A binder for this site on ClpS, the adapter protein of the ATP-dependent Clp protease in Pseudomonadota, has to solve a problem of mixed chemistry. Helices present methionine, leucine and phenylalanine side chains that need shelter from water, while acidic side chains and exposed loop backbone nearby need either water or a polar partner. Every structure here is a computer model, and every effect on binding is predicted by evaluating those models, with nothing measured.

The target sequence is: MAKTLSRPLLQQQNANRVGPTRKPGLDLLEKDEVKAKRPSMWNIVFYNDDYTSMDFVVFALIGVFHRSTEDALALTLAVHTQGKGIAGTYPFEIAEQKQCEVLLMAKIEEHPLRVEIERV

The starting design, a 64-residue minibinder, is: MSEAGEALFEEVLNGPWKRPDDAEFLLNVLVEEAGDDEEREYFEEVGDEYLAALREKQEEEENQ

The two are predicted to dock like this:
Amino acid sequence: MAKTLSRPLLQQQNANRVGPTRKPGLDLLEKDEVKAKRPSMWNIVFYNDDYTSMDFVVFALIGVFHRSTEDALALTLAVHTQGKGIAGTYPFEIAEQKQCEVLLMAKIEEHPLRVEIERV
Amino acid sequence: MSEAGEALFEEVLNGPWKRPDDAEFLLNVLVEEAGDDEEREYFEEVGDEYLAALREKQEEEENQ
Repeated sequence: MAKTLSRPLLQQQNANRVGPTRKPGLDLLEKDEVKAKRPSMWNIVFYNDDYTSMDFVVFALIGVFHRSTEDALALTLAVHTQGKGIAGTYPFEIAEQKQCEVLLMAKIEEHPLRVEIERV
Repeated sequence: MSEAGEALFEEVLNGPWKRPDDAEFLLNVLVEEAGDDEEREYFEEVGDEYLAALREKQEEEENQ
């Protein structure tokens, strides 16, 4: 009869629910965070140059910025014709992470792509 | 992708292109993303003709 074996461990769930002990500490930390502001949003800007291949730009826009193929084409052409374009807009830490990711990819493939972030 | 694709296709044809390989890449993607077989054949035929002319012009400029 397996019924007894499956139930006794659940009756000891009180040990698994030692939540009150940790909760008060978290509440104090949240009070200390009351002054945190919403993160500002930052544009990641690609600049046109005569050396970076457009396949790199399209694939970066799809892979790092999750643009559709159509959007990636349009943005790549906009960078080419207008000199620059916005790849995406994110909170600062994410924008910085994506900027660094693209710059590393570009360095590996020896593209001089200029990628900057600017506060919206 | 009919209206958006046609607009992008026309933009590629307007150039200018310093590297024909960039134009070729973009045209190949537009062919792949064409909305139907008629659009694909149109993009492919016109795109191939444009690329040939673009590469011929580049060769002429290099010989000057």

The binder touches the site with its first helix (Ala4, Leu8, Glu11, Val12), a loop (Pro16 to Arg19) and its second helix (Asp22, Phe25, Leu26, Val29, Leu30, Glu33). Throughout, residues numbered 50 and above are the target's, and lower numbers are the binder's. Each candidate is made from and compared with the template, the best design so far, which is initially the starting design.

The first candidate is L13K + E39Q, and the short version is that binding is likely much worse. Neither position, in the first and third helices respectively, holds a steady contact with the target before or after. Elsewhere, Glu11 loses its packing on the target's Leu77. The effect may be indirect, but the contacts do not explain its size.

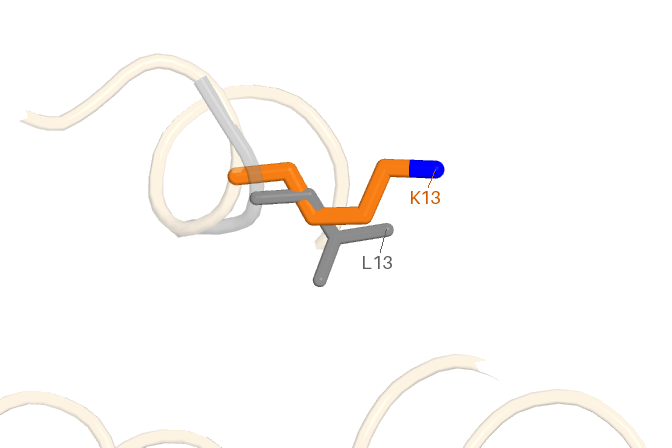
L13K, with no target residue near enough to draw; close-ups show the old side chain in gray, the new in orange and target residues in blue. The close-ups each come from a single predicted structure, whose polar contacts are dashed; the text goes by what most predictions agree on, which may be fewer bonds.

Carrying P16H, the binder forms a predicted interaction far weaker than the template's. Histidine keeps the backbone hydrogen bond that this loop position makes to the target's His80, so the contacts offer no explanation.

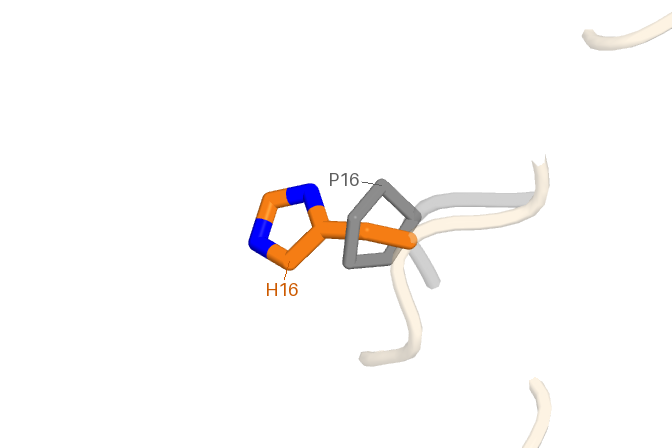
P16H, with no target residue close enough to be drawn.

Bearing E11I + V29I, the binder is expected to bind much less strongly. Ile11 still rests on the target's Leu77, and Ile29, in the second helix, on Leu73. However, Leu26 gains contact with Leu73 while Glu33 leaves Thr69. This suggests that the second helix settles differently, though neither substitution can be singled out.

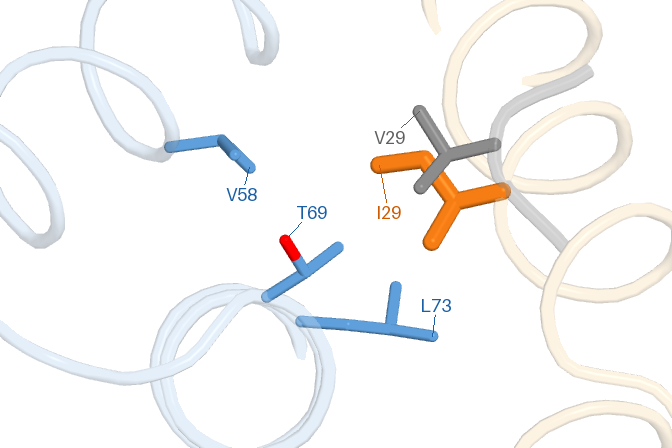
V29I beside the target's Val58, Thr69 and Leu73.

With F25Y, predicted binding weakens sharply. Phe25 lies against the target's Met54, Asp55, Val58 and Phe59, whereas the tyrosine variant cannot be placed reliably on the target. Tyrosine adds only a hydroxyl, which may lack room or a hydrogen-bonding partner on this mostly nonpolar patch.

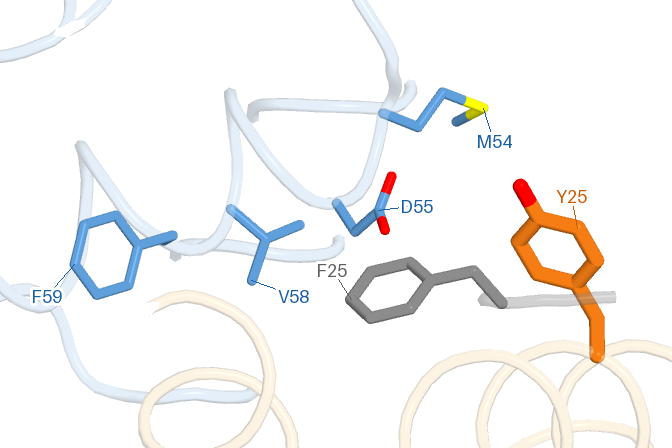
F25Y with the target's Met54, Asp55, Val58 and Phe59.

For W17Y + F25R, the likely result is much worse binding, and no dependable bound arrangement emerges. In the template, Trp17 reaches from the loop across the target's Met54, Leu77 and His80. Tyrosine offers a smaller ring there, while arginine brings a charge to the Phe25 patch. Either could be costly.

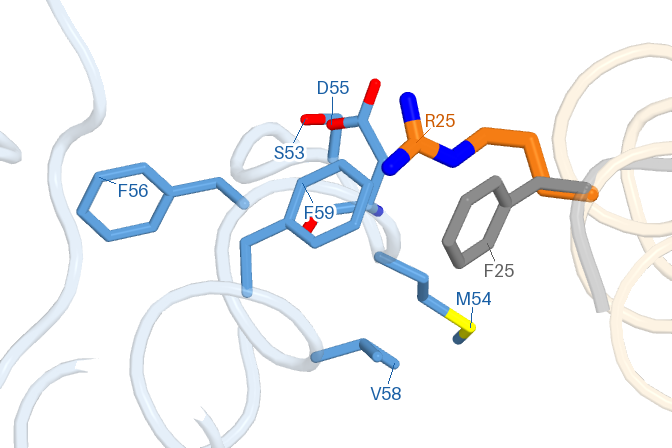
F25R laid onto the template's pose, with target residues including Met54, Asp55, Val58 and Phe59.

Carrying E11F + L30I, the binder makes a far weaker modelled interaction than the template does. Glu11 had packed on the target's Leu77 and Leu30 on Leu73, but the candidate's position is now uncertain. A bulky ring might crowd the first site, or isoleucine's branch near the backbone might suit the helix poorly at the second.

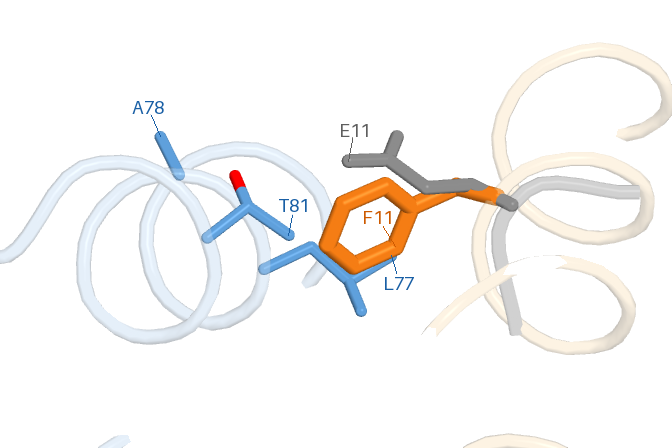
E11F laid onto the template's pose, near the target's Leu77, Ala78 and Thr81.

Bearing L8F + R19L, the binder is predicted to hold the target much less tightly, and the models yield no trustworthy complex. Leu8 fits against the target's Leu73, Ala74 and Leu77, where a ring may be too large. Arg19 lies on Tyr51 and hydrogen-bonds to the backbone of Thr52, which a leucine side chain cannot do. The two effects cannot be separated.

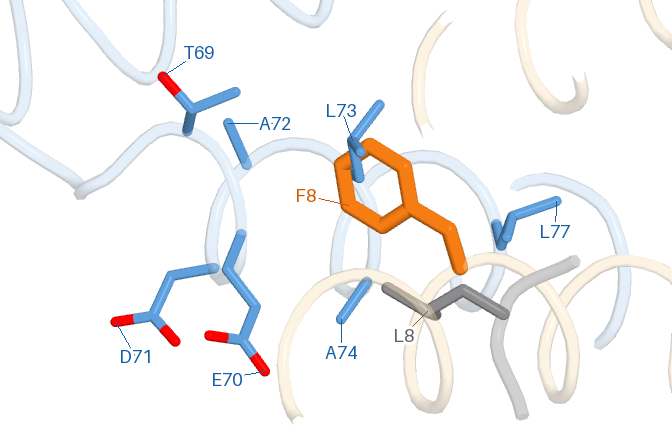
L8F laid onto the template's pose, with target residues including Leu73, Ala74 and Leu77.

With F25Y + V29I, computed binding falls steeply. This time the complex can be inspected: Tyr25 keeps the target's Met54, Asp55 and Val58 but loses Phe59, and Ile29 only grazes Val58, Thr69 and Leu73. Leu26 gains Leu73, and Glu11 loses Leu77. The larger side chains appear to seat less well, and V29I does not rescue F25Y.

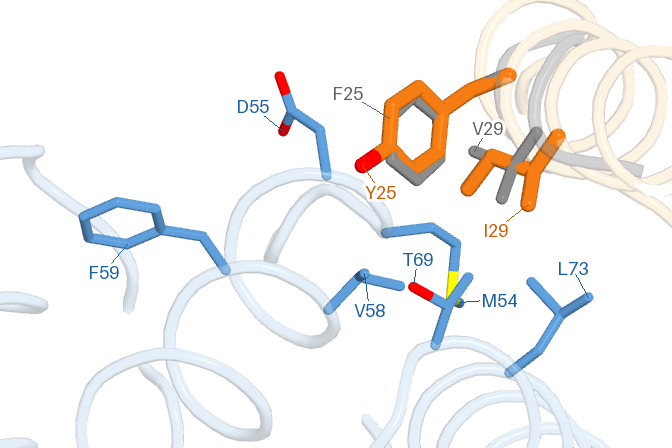
F25Y + V29I with the target's Met54, Asp55, Val58, Phe59, Thr69 and Leu73.

V29N, in short, likely binds much worse. Valine's packing on the target's Leu73 gives way to a model with no reliable placement. Asparagine is similar in size, but its amide would shed water against a leucine that offers no hydrogen bond in return, a plausible cause of the loss.

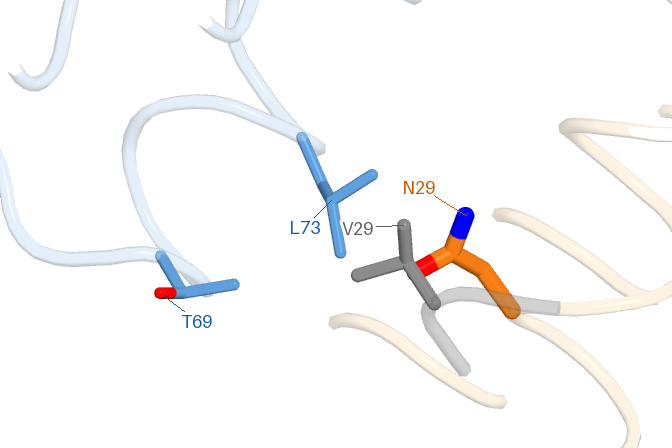
V29N near the target's Thr69 and Leu73.

Carrying K18E, the binder has a predicted interaction much weaker than the template's. Lys18, in the loop, packs on the target's Asp50 and forms a salt bridge with it. Glutamate puts a negative charge beside that same carboxylate, so attraction presumably turns into repulsion.

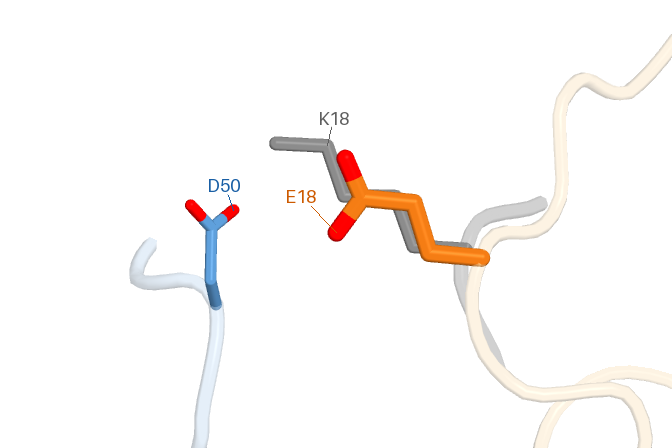
K18E beside the target's Asp50.

Bearing F25H + L26R, the binder is expected to bind far less strongly and finds no well-defined position. Phe25 and Leu26 both cover the target's Met54, with Leu26 also reaching Leu77. A smaller polar ring and a charged chain seem poor covers for this greasy surface, although their separate costs are unknown.

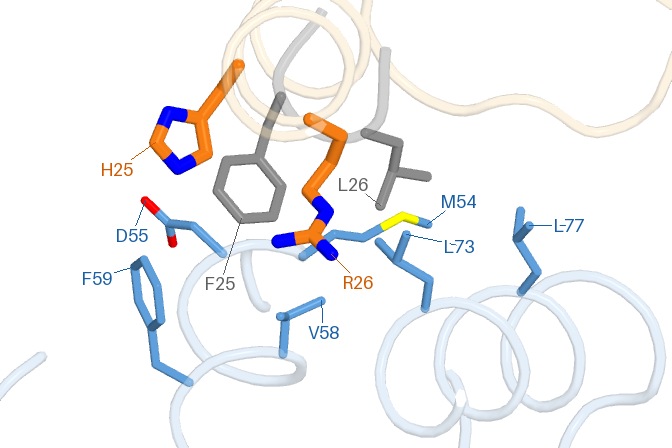
F25H + L26R laid onto the template's pose, with target residues including Met54, Val58, Phe59 and Leu77.

With A4R, predicted binding improves. Near the start of the first helix, Ala4 simply packs on the target's Glu70. Arginine keeps that contact and adds a salt bridge to Asp71, probably because its long chain can deliver a positive charge to this acidic edge. This candidate becomes the template.

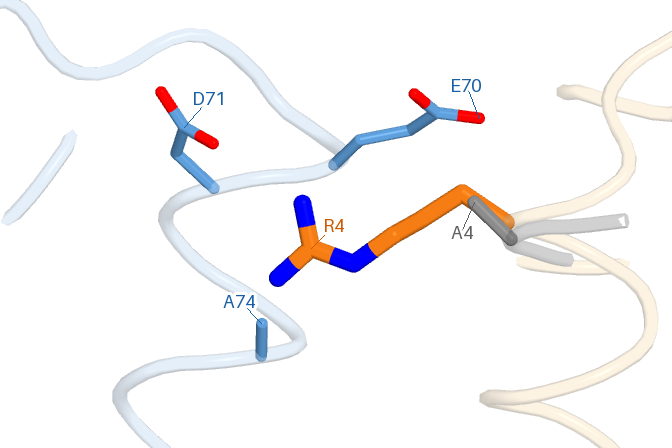
A4R with the target's Glu70, Asp71 and Ala74.

The short version for D22Q + F25V is that much worse binding is likely, with no credible bound position. Asp22, in the second helix, packs on the target's Met54 and hydrogen-bonds to its backbone. The longer, neutral glutamine may miss that bond, and valine cannot span the surface that Phe25 covers. Either loss could suffice.

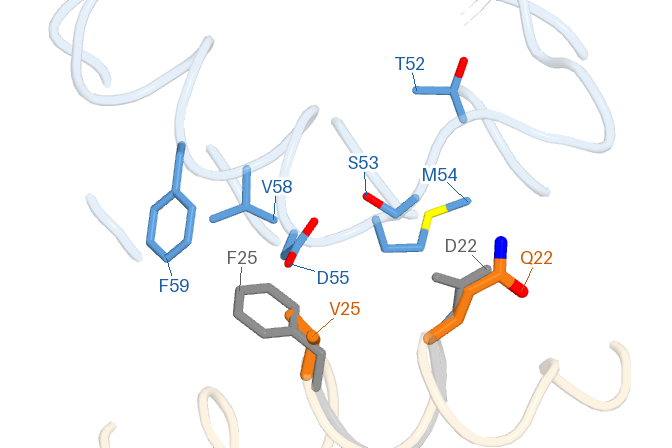
D22Q + F25V laid onto the template's pose, with target residues including Ser53, Met54, Val58 and Phe59.

Carrying G5L + E11T, the binder forms a stronger predicted interaction than the template does. Gly5 scarcely reaches the target's Glu70, whereas Leu5 packs against it, and leucine generally favors a helix more than glycine does. Thr11 maintains the contact with Leu77 using a shorter, uncharged side chain. Neither substitution is tested alone, so the gain belongs to the pair, and both join A4R in the template.

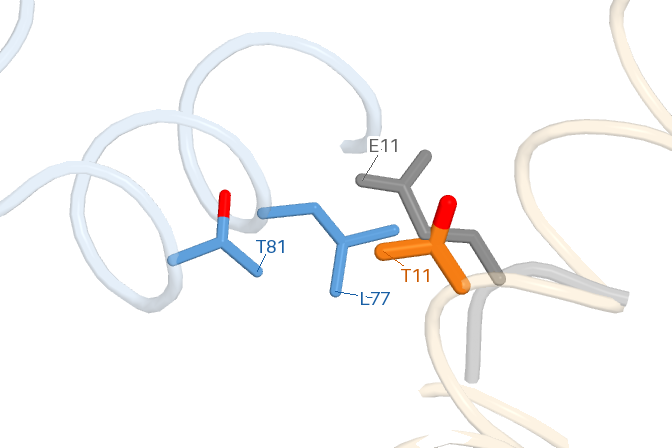
E11T beside the target's Leu77 and Thr81.

Bearing P16D, the binder is predicted to bind with about the same strength. The backbone hydrogen bond to the target's His80 fades to a marginal touch. Since histidine kept that bond and fared badly on the earlier template, the bond alone does not account for outcomes here. The template retains Pro16.

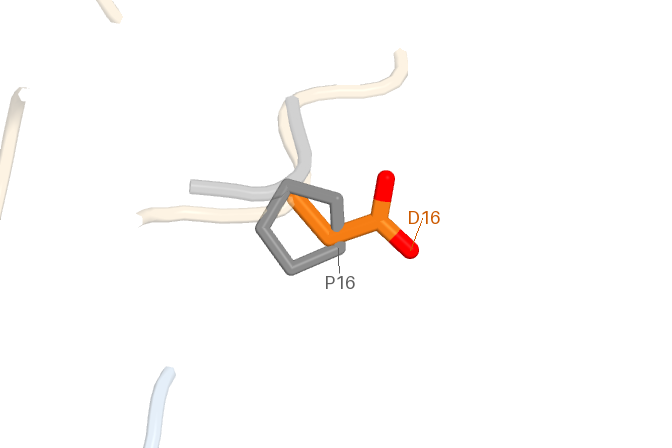
P16D, with no target residue near enough to be shown.

With L8I, modelled binding holds roughly steady. In the current template Leu8 packs on the target's Ala74 and Leu77, and isoleucine touches Leu73 as well. An aliphatic chain of equal size appears to serve about equally, and the added contact brings no clear gain. Leu8 stays.

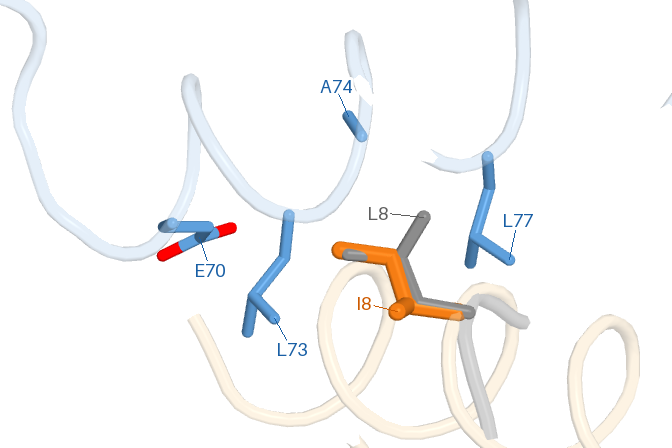
L8I with the target's Glu70, Leu73, Ala74 and Leu77.

The best design overall carries A4R + G5L + E11T. It is predicted to bind far better than the starting design, through a confidently modelled interface in which Arg4 forms salt bridges with both Glu70 and Asp71 of the target.

Its sequence is: MSERLEALFETVLNGPWKRPDDAEFLLNVLVEEAGDDEEREYFEEVGDEYLAALREKQEEEENQ

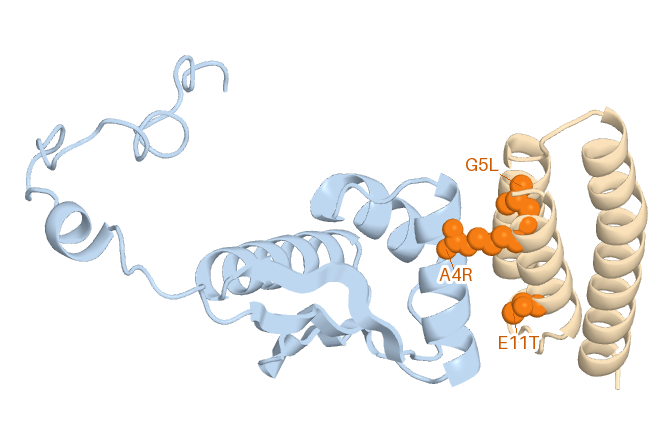
The whole final complex, with the target pale blue, the binder pale orange and side chains that differ from the start as orange spheres.

For this target, the predictions favor a closely fitted nonpolar center. Phenylalanine at binder position 25 covers the target's Met54, Val58 and Phe59, valine at 29 meets Leu73, and leucine or isoleucine at 8 meets Ala74 and Leu77. Trp17, Leu26 and Leu30 complete this center, while Asp22 and Arg19 hydrogen-bond to the target's backbone, though these residues were changed only in pairs and their individual importance is less certain.

At the edges, the predictions favor positive charge facing the target's acids, with Lys18 at Asp50 and Arg4 at Glu70 and Asp71, along with the combination of Leu5 and Thr11. They disfavor polar side chains at 25 and 29, even a single added hydroxyl at 25, as well as an acid at 18 and histidine at 16. Extra bulk at 8, 11 or 29 also warrants caution, although it was only tried alongside other substitutions.